# Sequence changes in a minibinder against NifW

The target is the nitrogenase-stabilizing/protective protein NifW from Rhizobium etli.

Target sequence: MCRCSADSSPVDVKDILNRLKSLSAAEEFFEALGGPYDPKVLDVSRLHIMKRMGQYLAAEDFSHLPDRVIAARARAILERAYCDFATSAPLSHRVFKVLKDHNPNRPVTPGRTVVPLDSFLKPFEKK

Starting binder sequence: SNAVRILQLYVYRVIVLDILKMNGASDEIIREIKKADTVLDMIKLVKNYKGLDQSVKDMILRYLSDN

The two are predicted to dock like this:
């Protein structure tokens, strides 16, 4: 469980989009949307967090929401995606606990280079 | 069109930019990705960029395709 629900920042999504148009870092999403984050968590998990955010955005229907509500929902989605990877508490959303912990059936399976930093980047090496 | 699609574009753009920077991609492709207007534009830019291993390109393309 993650308590990332901070105060409701009145951030206009159009302003956010203008700020993000020329920017290139996950930190800028947090800063533009007003979501708190731990820089260490972001350094380790930025790709997973941003991919999860994209998945949540694709799954929601925003079609009849005003821009202000869309901004609030986007912030909530970013916070959720962040908390999916930031929280070390072993709760009902523990799918990442399995992926994060050393996993005895990790893909040291055959024929891989033993690359400690990318086991999640090479899900199936050679088959 | 709508703001959500633009947000999604920027999310995928950040993913691509992070992977490019981790793999030492040139400033030129980074600038081109920053200018992309669609996910399809980013896919084309990555496919055509010759400065990355195919395995890195495949990873980026998987991220862009894996909603």
């Amino acid at each position: 469980m993650c308590r990332c629900s901070a105060d409701s920042s009145p951030v206009d999504v159009k302003d956010i989009l203008n700020r993000l148009k020329s920017l290139s870092a996950a930190e800028e999403f947090f800063e533009a949307l007003g979501g708190p984050y731990d820089p260490k968590v972001l350094d380790v998990s930025r790709l997973h967090i941003m991919k999860r955010m994209g998945q949540y955005l694709a799954a929601e229907d925003f079609s009849h929401l005003p821009d202000r509500v869309i901004a609030a929902r986007a912030r909530a989605i970013l916070e959720r995606a962040y908390c999916d990877f930031a929280t070390s508490a072993p709760l009902s959303h523990r799918v990442f606990k399995v992926l994060k912990d050393h996993n005895p059936n990790r893909p040291v399976t055959p024929g891989r280079t033993v690359v400690p930093l990318d086991s999640f980047l090479k899900p199936f090496e050679k088959k | 069109s709508n703001a959500v699609r633009i947000l999604q574009l920027y999310v995928y753009r950040v993913i691509v930019l992070d992977i490019l920077k981790m793999n030492g991609a040139s400033d030129e492709i980074i600038r081109e990705i920053k200018k992309a207007d669609t996910v399809l534009d980013m896919i084309k830019l990555v496919k055509n960029y010759k400065g990355l291993d195919q395995s890195v390109k495949d990873m980026i393309l998987r991220y862009l395709s894996d909603n």

Structures and outcomes here are computed rather than measured, with each change's effect inferred from the predicted interface.

## Design 1

Binder Val11 rests against target Phe29, Met50 and Met53, binder Lys34 touches target Ser24, and binder Asn67 has no steady partner. Would you expect V11W/K34S/N67Q to loosen the binder's hold?

Result: Yes, the predicted hold loosens, and the starting binder remains the parent sequence. No reliable pose emerges. Tryptophan may be too bulky for position 11, though the other changes could contribute.

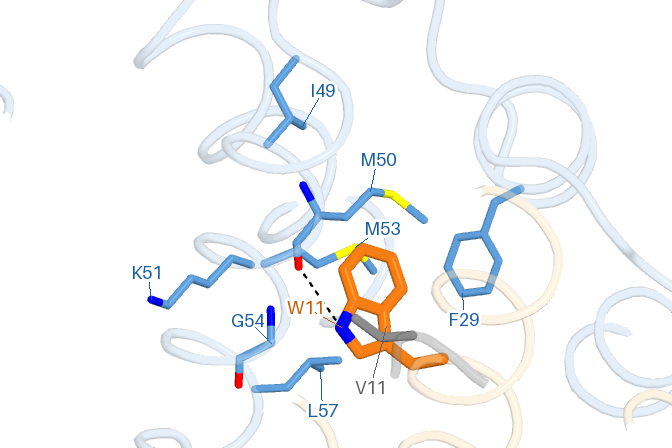
V11W, with the old side chain gray, the new one orange, and target residues including Phe29, Met50 and Met53 blue. In every panel, a dashed line is a polar contact in that particular model; the discussion ignores those that don't recur across predictions.

## Design 2

Along the binder's first helix, Val11 meets target Phe29, Met50 and Met53, and Val14 meets target Ala25, Ala26 and Phe29. Does V11L/V14H push affinity up or down?

Result: Neither, by prediction, so the parent sequence stays. Leucine keeps the same partners, while histidine adds target Met50 and a hydrogen bond to the target's Ser24 backbone. Both sites seem to accept moderately larger residues.

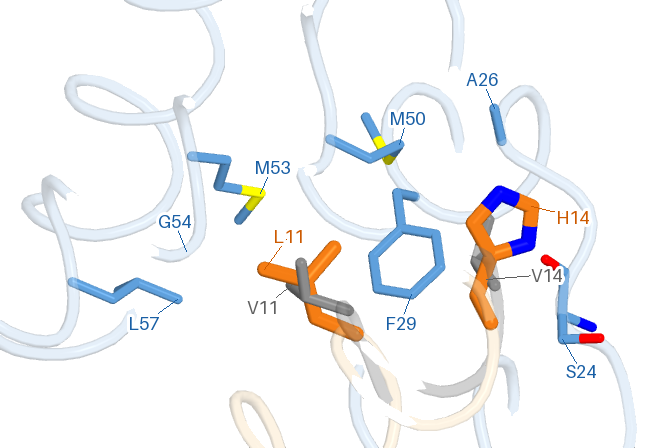
V11L/V14H beside target Ser24, Phe29, Met50 and Met53.

## Design 3

V11A/V14G shrinks the same two valines, which share target Phe29. Does it cost anything in binding?

Result: No, predicted binding holds, and the parent sequence stays. Binder Ala11 retains only target Phe29, and binder Gly14 merely grazes target Ser24. New contacts elsewhere, including binder Tyr12 against target Gly54, may compensate.

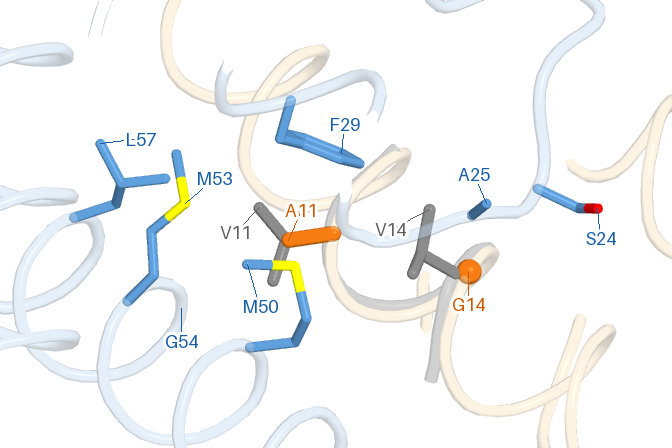
V11A/V14G near target Ser24, Phe29 and Met50.

## Design 4

Binder Tyr10 lies against target Leu17, Leu20, Lys21 and Phe29. Binder Asp18 touches target Leu47 and forms a salt bridge with target Arg46. Should we worry that Y10E/D18W might wreck binding?

Result: No, predicted binding improves greatly, and this becomes the parent sequence. The binder shifts, its Glu10 hydrogen-bonding to the backbone of target Ser22 and Leu23 and its Trp18 leaning on target Arg46 and Leu47. Backbone bonds and a broad aromatic surface may together favor the new pose.

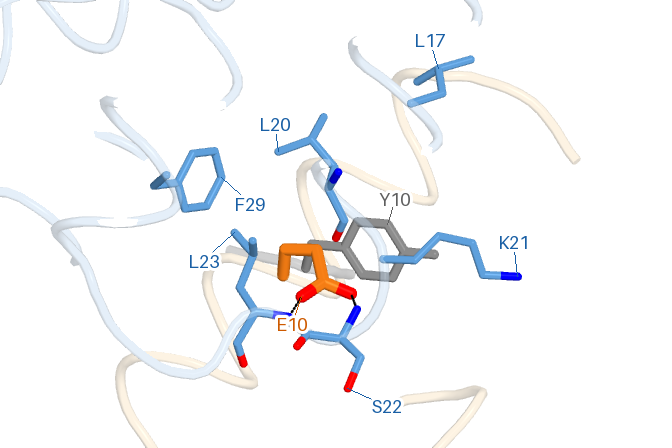
Y10E among target Leu20, Ser22, Leu23 and Phe29.

## Design 5

Binder Glu10 bonds to the target backbone, binder Val14 touches target Leu23, Ala25 and Ala26, and binder Trp18 covers target Arg46 and Leu47. Would you expect E10M/V14F/W18L to loosen the hold?

Result: Yes, the modelled hold loosens sharply, and the changes are dropped. The binder has no dependable placement. Methionine cannot replace glutamate's hydrogen bonds, and phenylalanine may crowd its site, but neither effect is isolated.

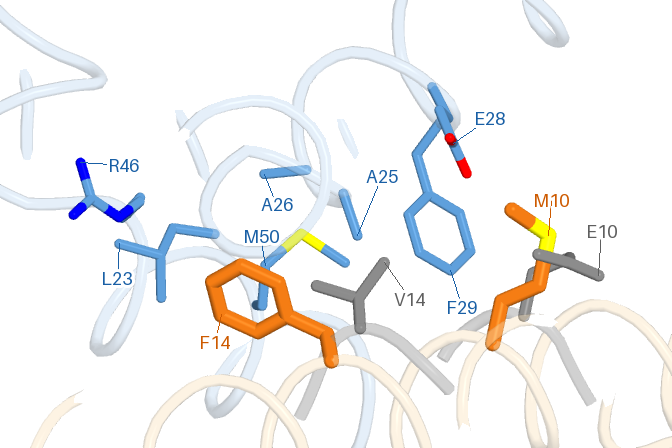
E10M/V14F near target Leu23, Ala25, Ala26 and Phe29.

## Design 6

On the binder's fourth helix, Met59 touches target Leu117, Phe120 and Leu121, while the binder's Asp66 has no lasting contact. Which way does M59W/D66W move affinity?

Result: Down, in the prediction, so the parent sequence stands. Binder Trp59 spans target Phe120 to Pro123, and binder Trp66 reaches target Lys51, Gly54, Gln55 and Ala58. Hydrogen bonds to target Ser24 disappear, so the added bulk may disturb the fit elsewhere.

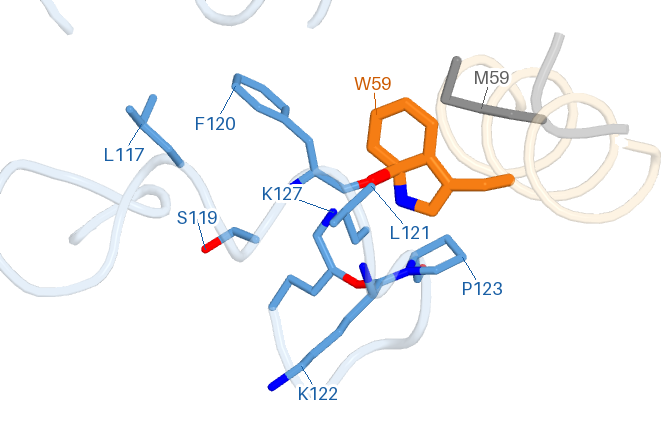
M59W beside target Leu117, Phe120, Leu121 and Pro123.

## Design 7

Binder Glu10 bonds to the backbone of target Ser22 and Leu23, and binder Lys21 to that of target Ser24. Does E10Y/K21R cost any binding?

Result: Yes, the predicted loss is large, and neither change is kept. The pose shifts as tyrosine returns to its original partners, and binder Arg21 bonds to target Ser24. The pose adopted with binder Trp18 may depend on the glutamate's backbone bonds.

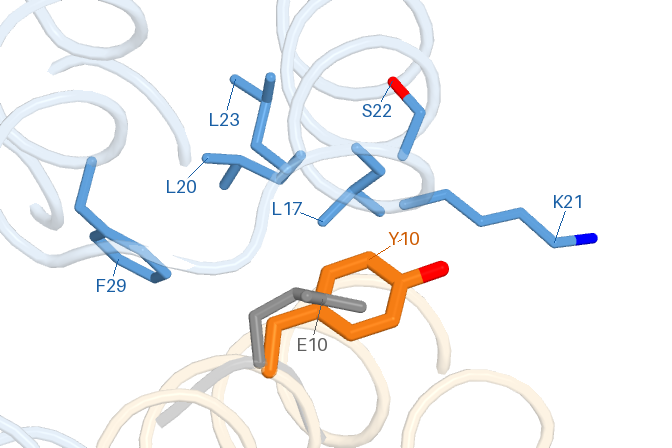
E10Y among target Leu17, Leu20, Lys21 and Phe29.

## Design 8

Binder Lys21 bonds to target Ser24, and binder Met59 sits against target Leu117, Phe120 and Leu121. Is there reason to fear that K21Q/M59Y wrecks binding?

Result: No, computed binding is about level, and the parent sequence stays. Binder Gln21 lacks a steady contact, while binder Tyr59 hydrogen-bonds to target Lys51 and lies along target Pro116 to Asp118. Gains and losses may cancel.

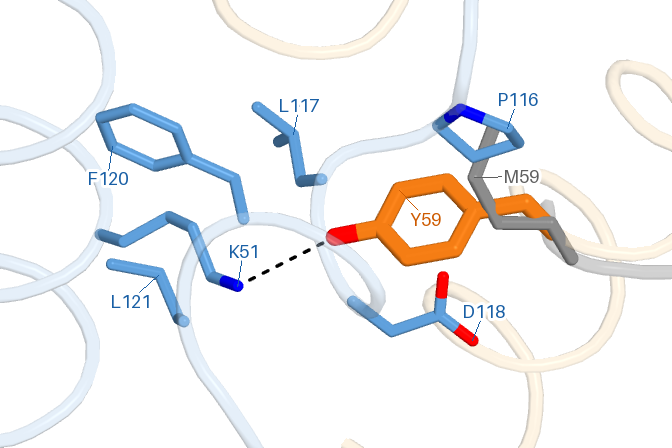
M59Y near target Lys51, Pro116, Leu117 and Asp118.

## Design 9

Binder Ala3 touches target Asp67 and Ile70, binder Glu10 bonds to target Ser22 and Leu23, and binder Trp18 covers target Arg46 and Leu47. Would you expect A3E/E10Y/W18E to loosen the hold?

Result: No, the predicted hold tightens, making this the parent sequence. In a shifted pose, binder Glu3 meets target Leu17, Phe62 and Ile70, and binder Tyr10 bonds to the target's Leu17 backbone. Binder Glu18 forms a salt bridge with target Arg46 and bonds to the target's Ala26 backbone, despite the like charge of target Glu27 nearby. Comparison with design 7 suggests that tyrosine's value depends on the accompanying residues, perhaps especially at position 18.

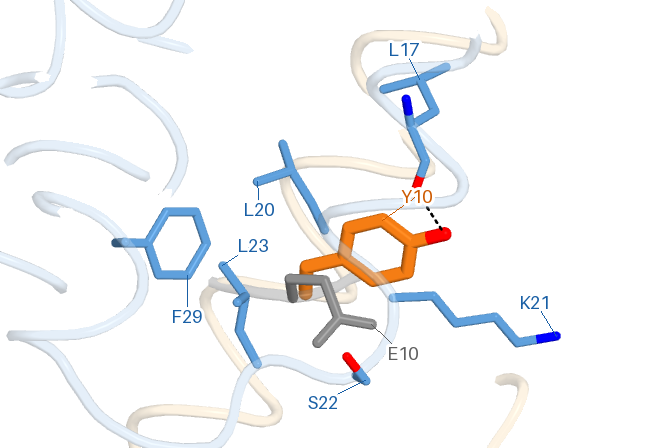
E10Y beside target Leu17, Leu20 and Lys21.

## Design 10

Binder Leu7 contacts target Leu17, Leu57 and Phe62, and binder Tyr63 contacts target Lys51 and Phe120. In your view, does L7A/Y63M raise or lower affinity?

Result: Neither, the prediction suggests, so the parent sequence stays. Alanine keeps only target Leu57, while methionine retains tyrosine's partners. A new bond from binder Gln8 to the target's Gly54 backbone may offset the lost packing.

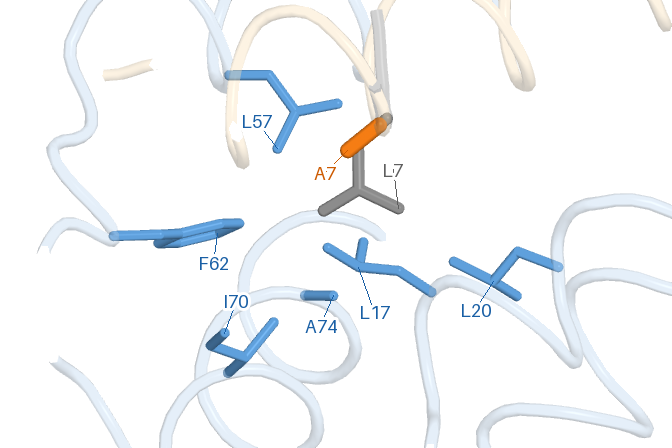
L7A facing target Leu17, Leu57 and Phe62.

## Design 11

Binder Val4 touches target Leu57 and Glu60 to Phe62, and binder Arg13 bonds to the target's Lys21 backbone. Does V4A/R13K cost us any binding?

Result: No cost is predicted, and the parent sequence is retained. Alanine keeps target Glu60 and Phe62, while lysine finds no stable partner. Binder Arg5 gains bonds to the target backbone, possibly making up the difference.

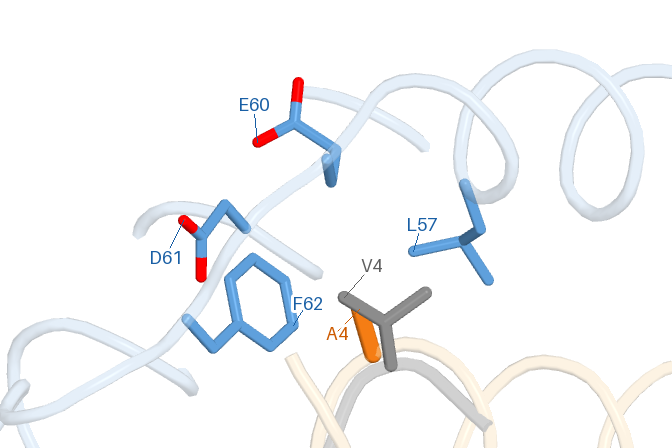
V4A beside target Leu57, Glu60, Asp61 and Phe62.

## Design 12

Binder Glu3 and Leu7 share target Leu17 and Phe62, while binder Lys44, on the third helix, has no steady contact. Should we worry that E3P/L7M/K44R might spoil binding?

Result: Yes, binding is predicted to worsen, and the design is set aside. Proline meets target Val13, Phe62 and Ile70, methionine trades target Leu57 for Ala74, and arginine stays unengaged. The longer methionine may fit this hydrophobic patch less well.

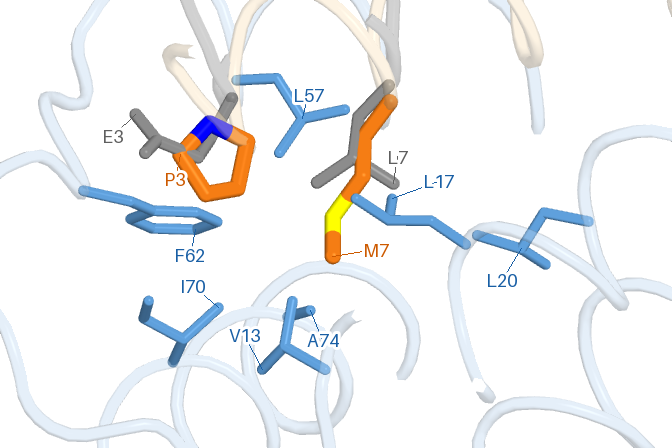
E3P/L7M among target Val13, Leu17, Phe62, Ile70 and Ala74.

## Design 13

Binder Ser1 lies along target Asp61 to Ser63, bonding to the backbone, and binder Leu7 touches target Leu17, Leu57 and Phe62. Would you expect S1K/L7M to loosen the hold?

Result: Yes, the computed hold loosens, so the parent sequence stands. Lysine only brushes target Ser63, while methionine adds target Leu20 and Ala74. Methionine is again a suspect, although losing serine's contacts could also explain the decline.

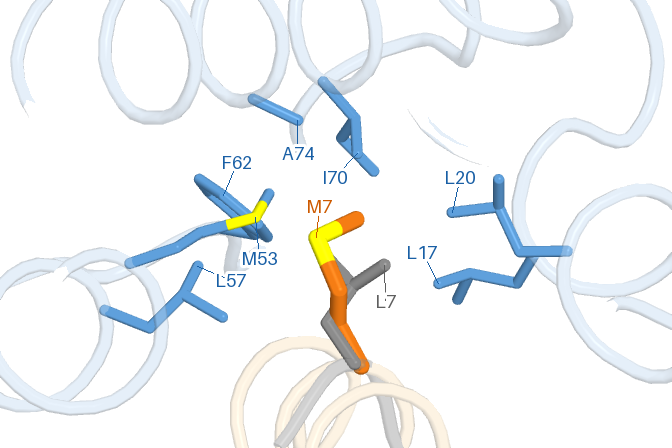
L7M among target Leu17, Leu20, Leu57, Phe62 and Ala74.

## Design 14

Binder Glu3 rests on target Leu17, Phe62 and Ile70, and binder Lys21 bonds to the target's Ser24 backbone. Does E3P/K21R push affinity up or down?

Result: Up, by prediction, and this becomes the parent sequence. Both new residues keep the old partners, so the contacts do not explain the gain. Proline is often comfortable in a helix's first turn and may suit this nonpolar patch, but arginine could also contribute.

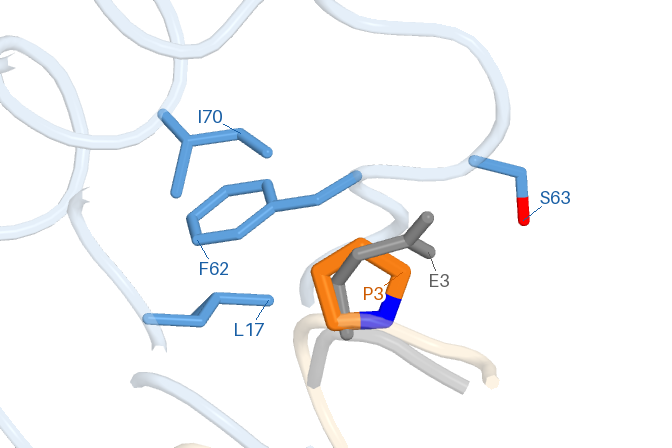
E3P against target Leu17, Phe62 and Ile70.

## Design 15

Binder Ile6 leans on target Leu17, while binder Lys35, on the second helix, has no regular partner. Does I6E/K35N cost anything in binding?

Result: Probably, as the prediction leans toward a loss, and the parent sequence stays. Glutamate hardly reaches target Leu17, and asparagine remains unengaged. A charged group is likely a poor match for leucine's hydrocarbon surface.

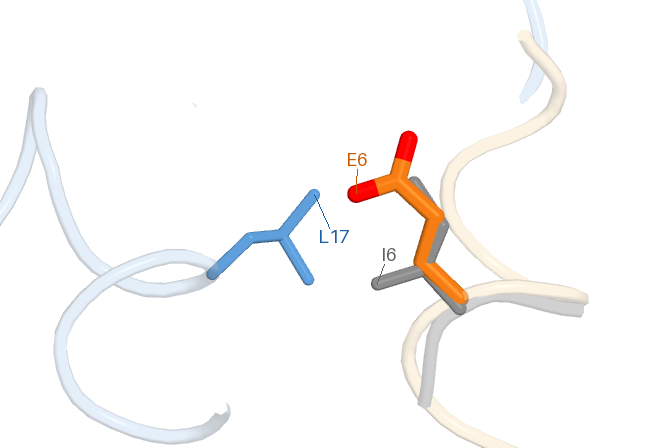
I6E next to target Leu17.

## Design 16

Binder Val4 touches target Leu57 and Glu60 to Phe62, and binder Glu18 engages target Ala25, Ala26, Arg46 and Leu47. Should we fear that V4A/E18D damages binding?

Result: Yes, binding is expected to weaken, and the changes are dropped. Alanine keeps target Glu60 and Phe62, while aspartate keeps only the salt bridge with target Arg46. Since design 11 tolerates V4A, aspartate's shorter reach is the likelier cause.

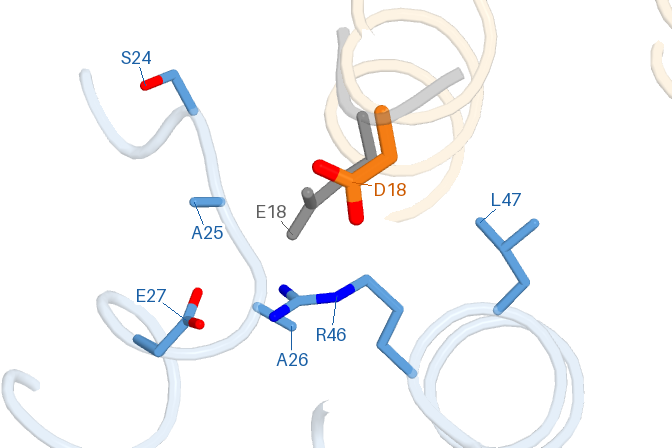
E18D near target Ala25, Ala26, Arg46 and Leu47.

## Design 17

The binder's own Leu17 touches target Ser24, and its Arg62, on the fourth helix, makes no persistent contact. Would you expect L17S/R62L to loosen the hold?

Result: Yes, the modelled hold loosens, so the parent sequence remains. Serine still touches target Ser24, and binder Leu62 finds no partner. These contacts leave the loss unexplained, though serine may make the helix less stable.

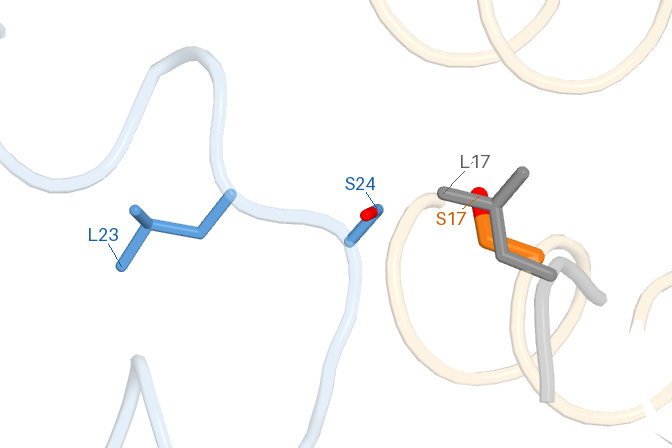
L17S beside target Leu23 and Ser24.

## Design 18

Binder Tyr10 bonds to the target's Leu17 backbone and touches target Leu20 and Lys21. Binder Val14 meets target Leu23 to Ala25 and Phe29. Which way does Y10Q/V14A move affinity?

Result: Down, in the prediction, and neither change is kept. Glutamine touches target Lys21 and Phe29, and alanine only the latter. Because design 3 tolerates glycine at position 14, losing the aromatic ring seems the likelier cause, although the parent sequences differ.

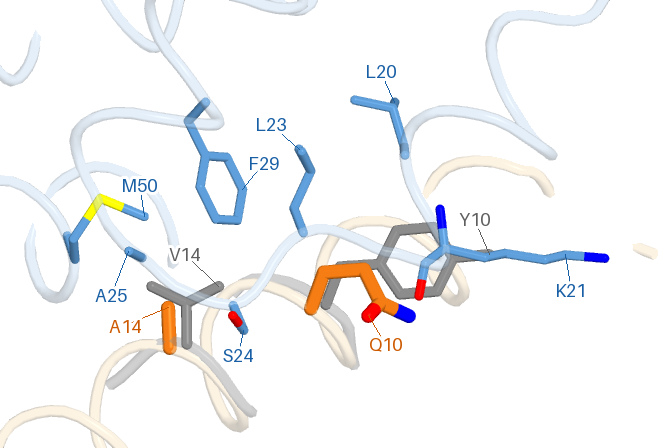
Y10Q/V14A among target Lys21, Leu23, Ala25 and Phe29.

## What this target wants from a binder

The best overall is design 14, which differs from the start by A3P/D18E/K21R and is predicted to bind far better.

Final sequence: SNPVRILQLYVYRVIVLEILRMNGASDEIIREIKKADTVLDMIKLVKNYKGLDQSVKDMILRYLSDN

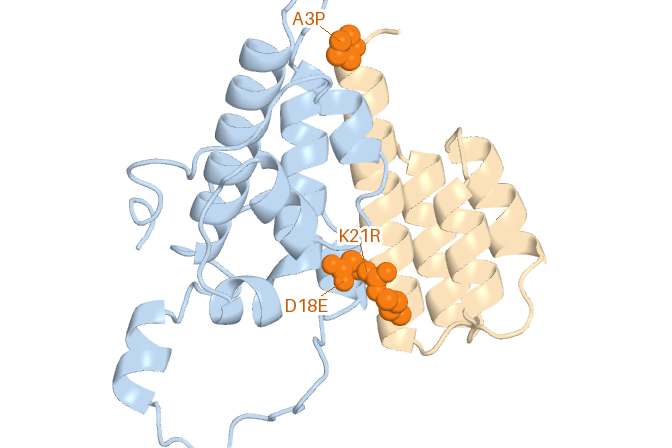
The whole final complex, with the target pale blue, the binder pale orange and the side chains changed by A3P/D18E/K21R as orange spheres.

The predictions favor an interface carried by the binder's first helix. At its beginning, nonpolar Pro3, Val4, Ile6 and Leu7 cover target Leu17, Leu57, Phe62 and Ile70. In the middle, binder Tyr10 supplies a ring and a hydrogen bond, while small or medium residues at positions 11 and 14 face target Phe29.

Farther along, binder Glu18 is long enough to reach both target Arg46 and the target's Ala26 backbone, and binder Arg21 bonds to target Ser24. Positions 10 and 18 seem best chosen together, since glutamate with tryptophan is favored in a different pose. Binder Met59 and Tyr63 add hydrophobic contact around target Leu121.

The predictions disfavor designs with tryptophan at 11 or at both 59 and 66, methionine at 7, glutamine at 10, serine at 17, aspartate replacing glutamate at 18, the combination E10M/V14F/W18L, and probably glutamate at 6. Every design combines changes, so each preference at a single position remains an inference.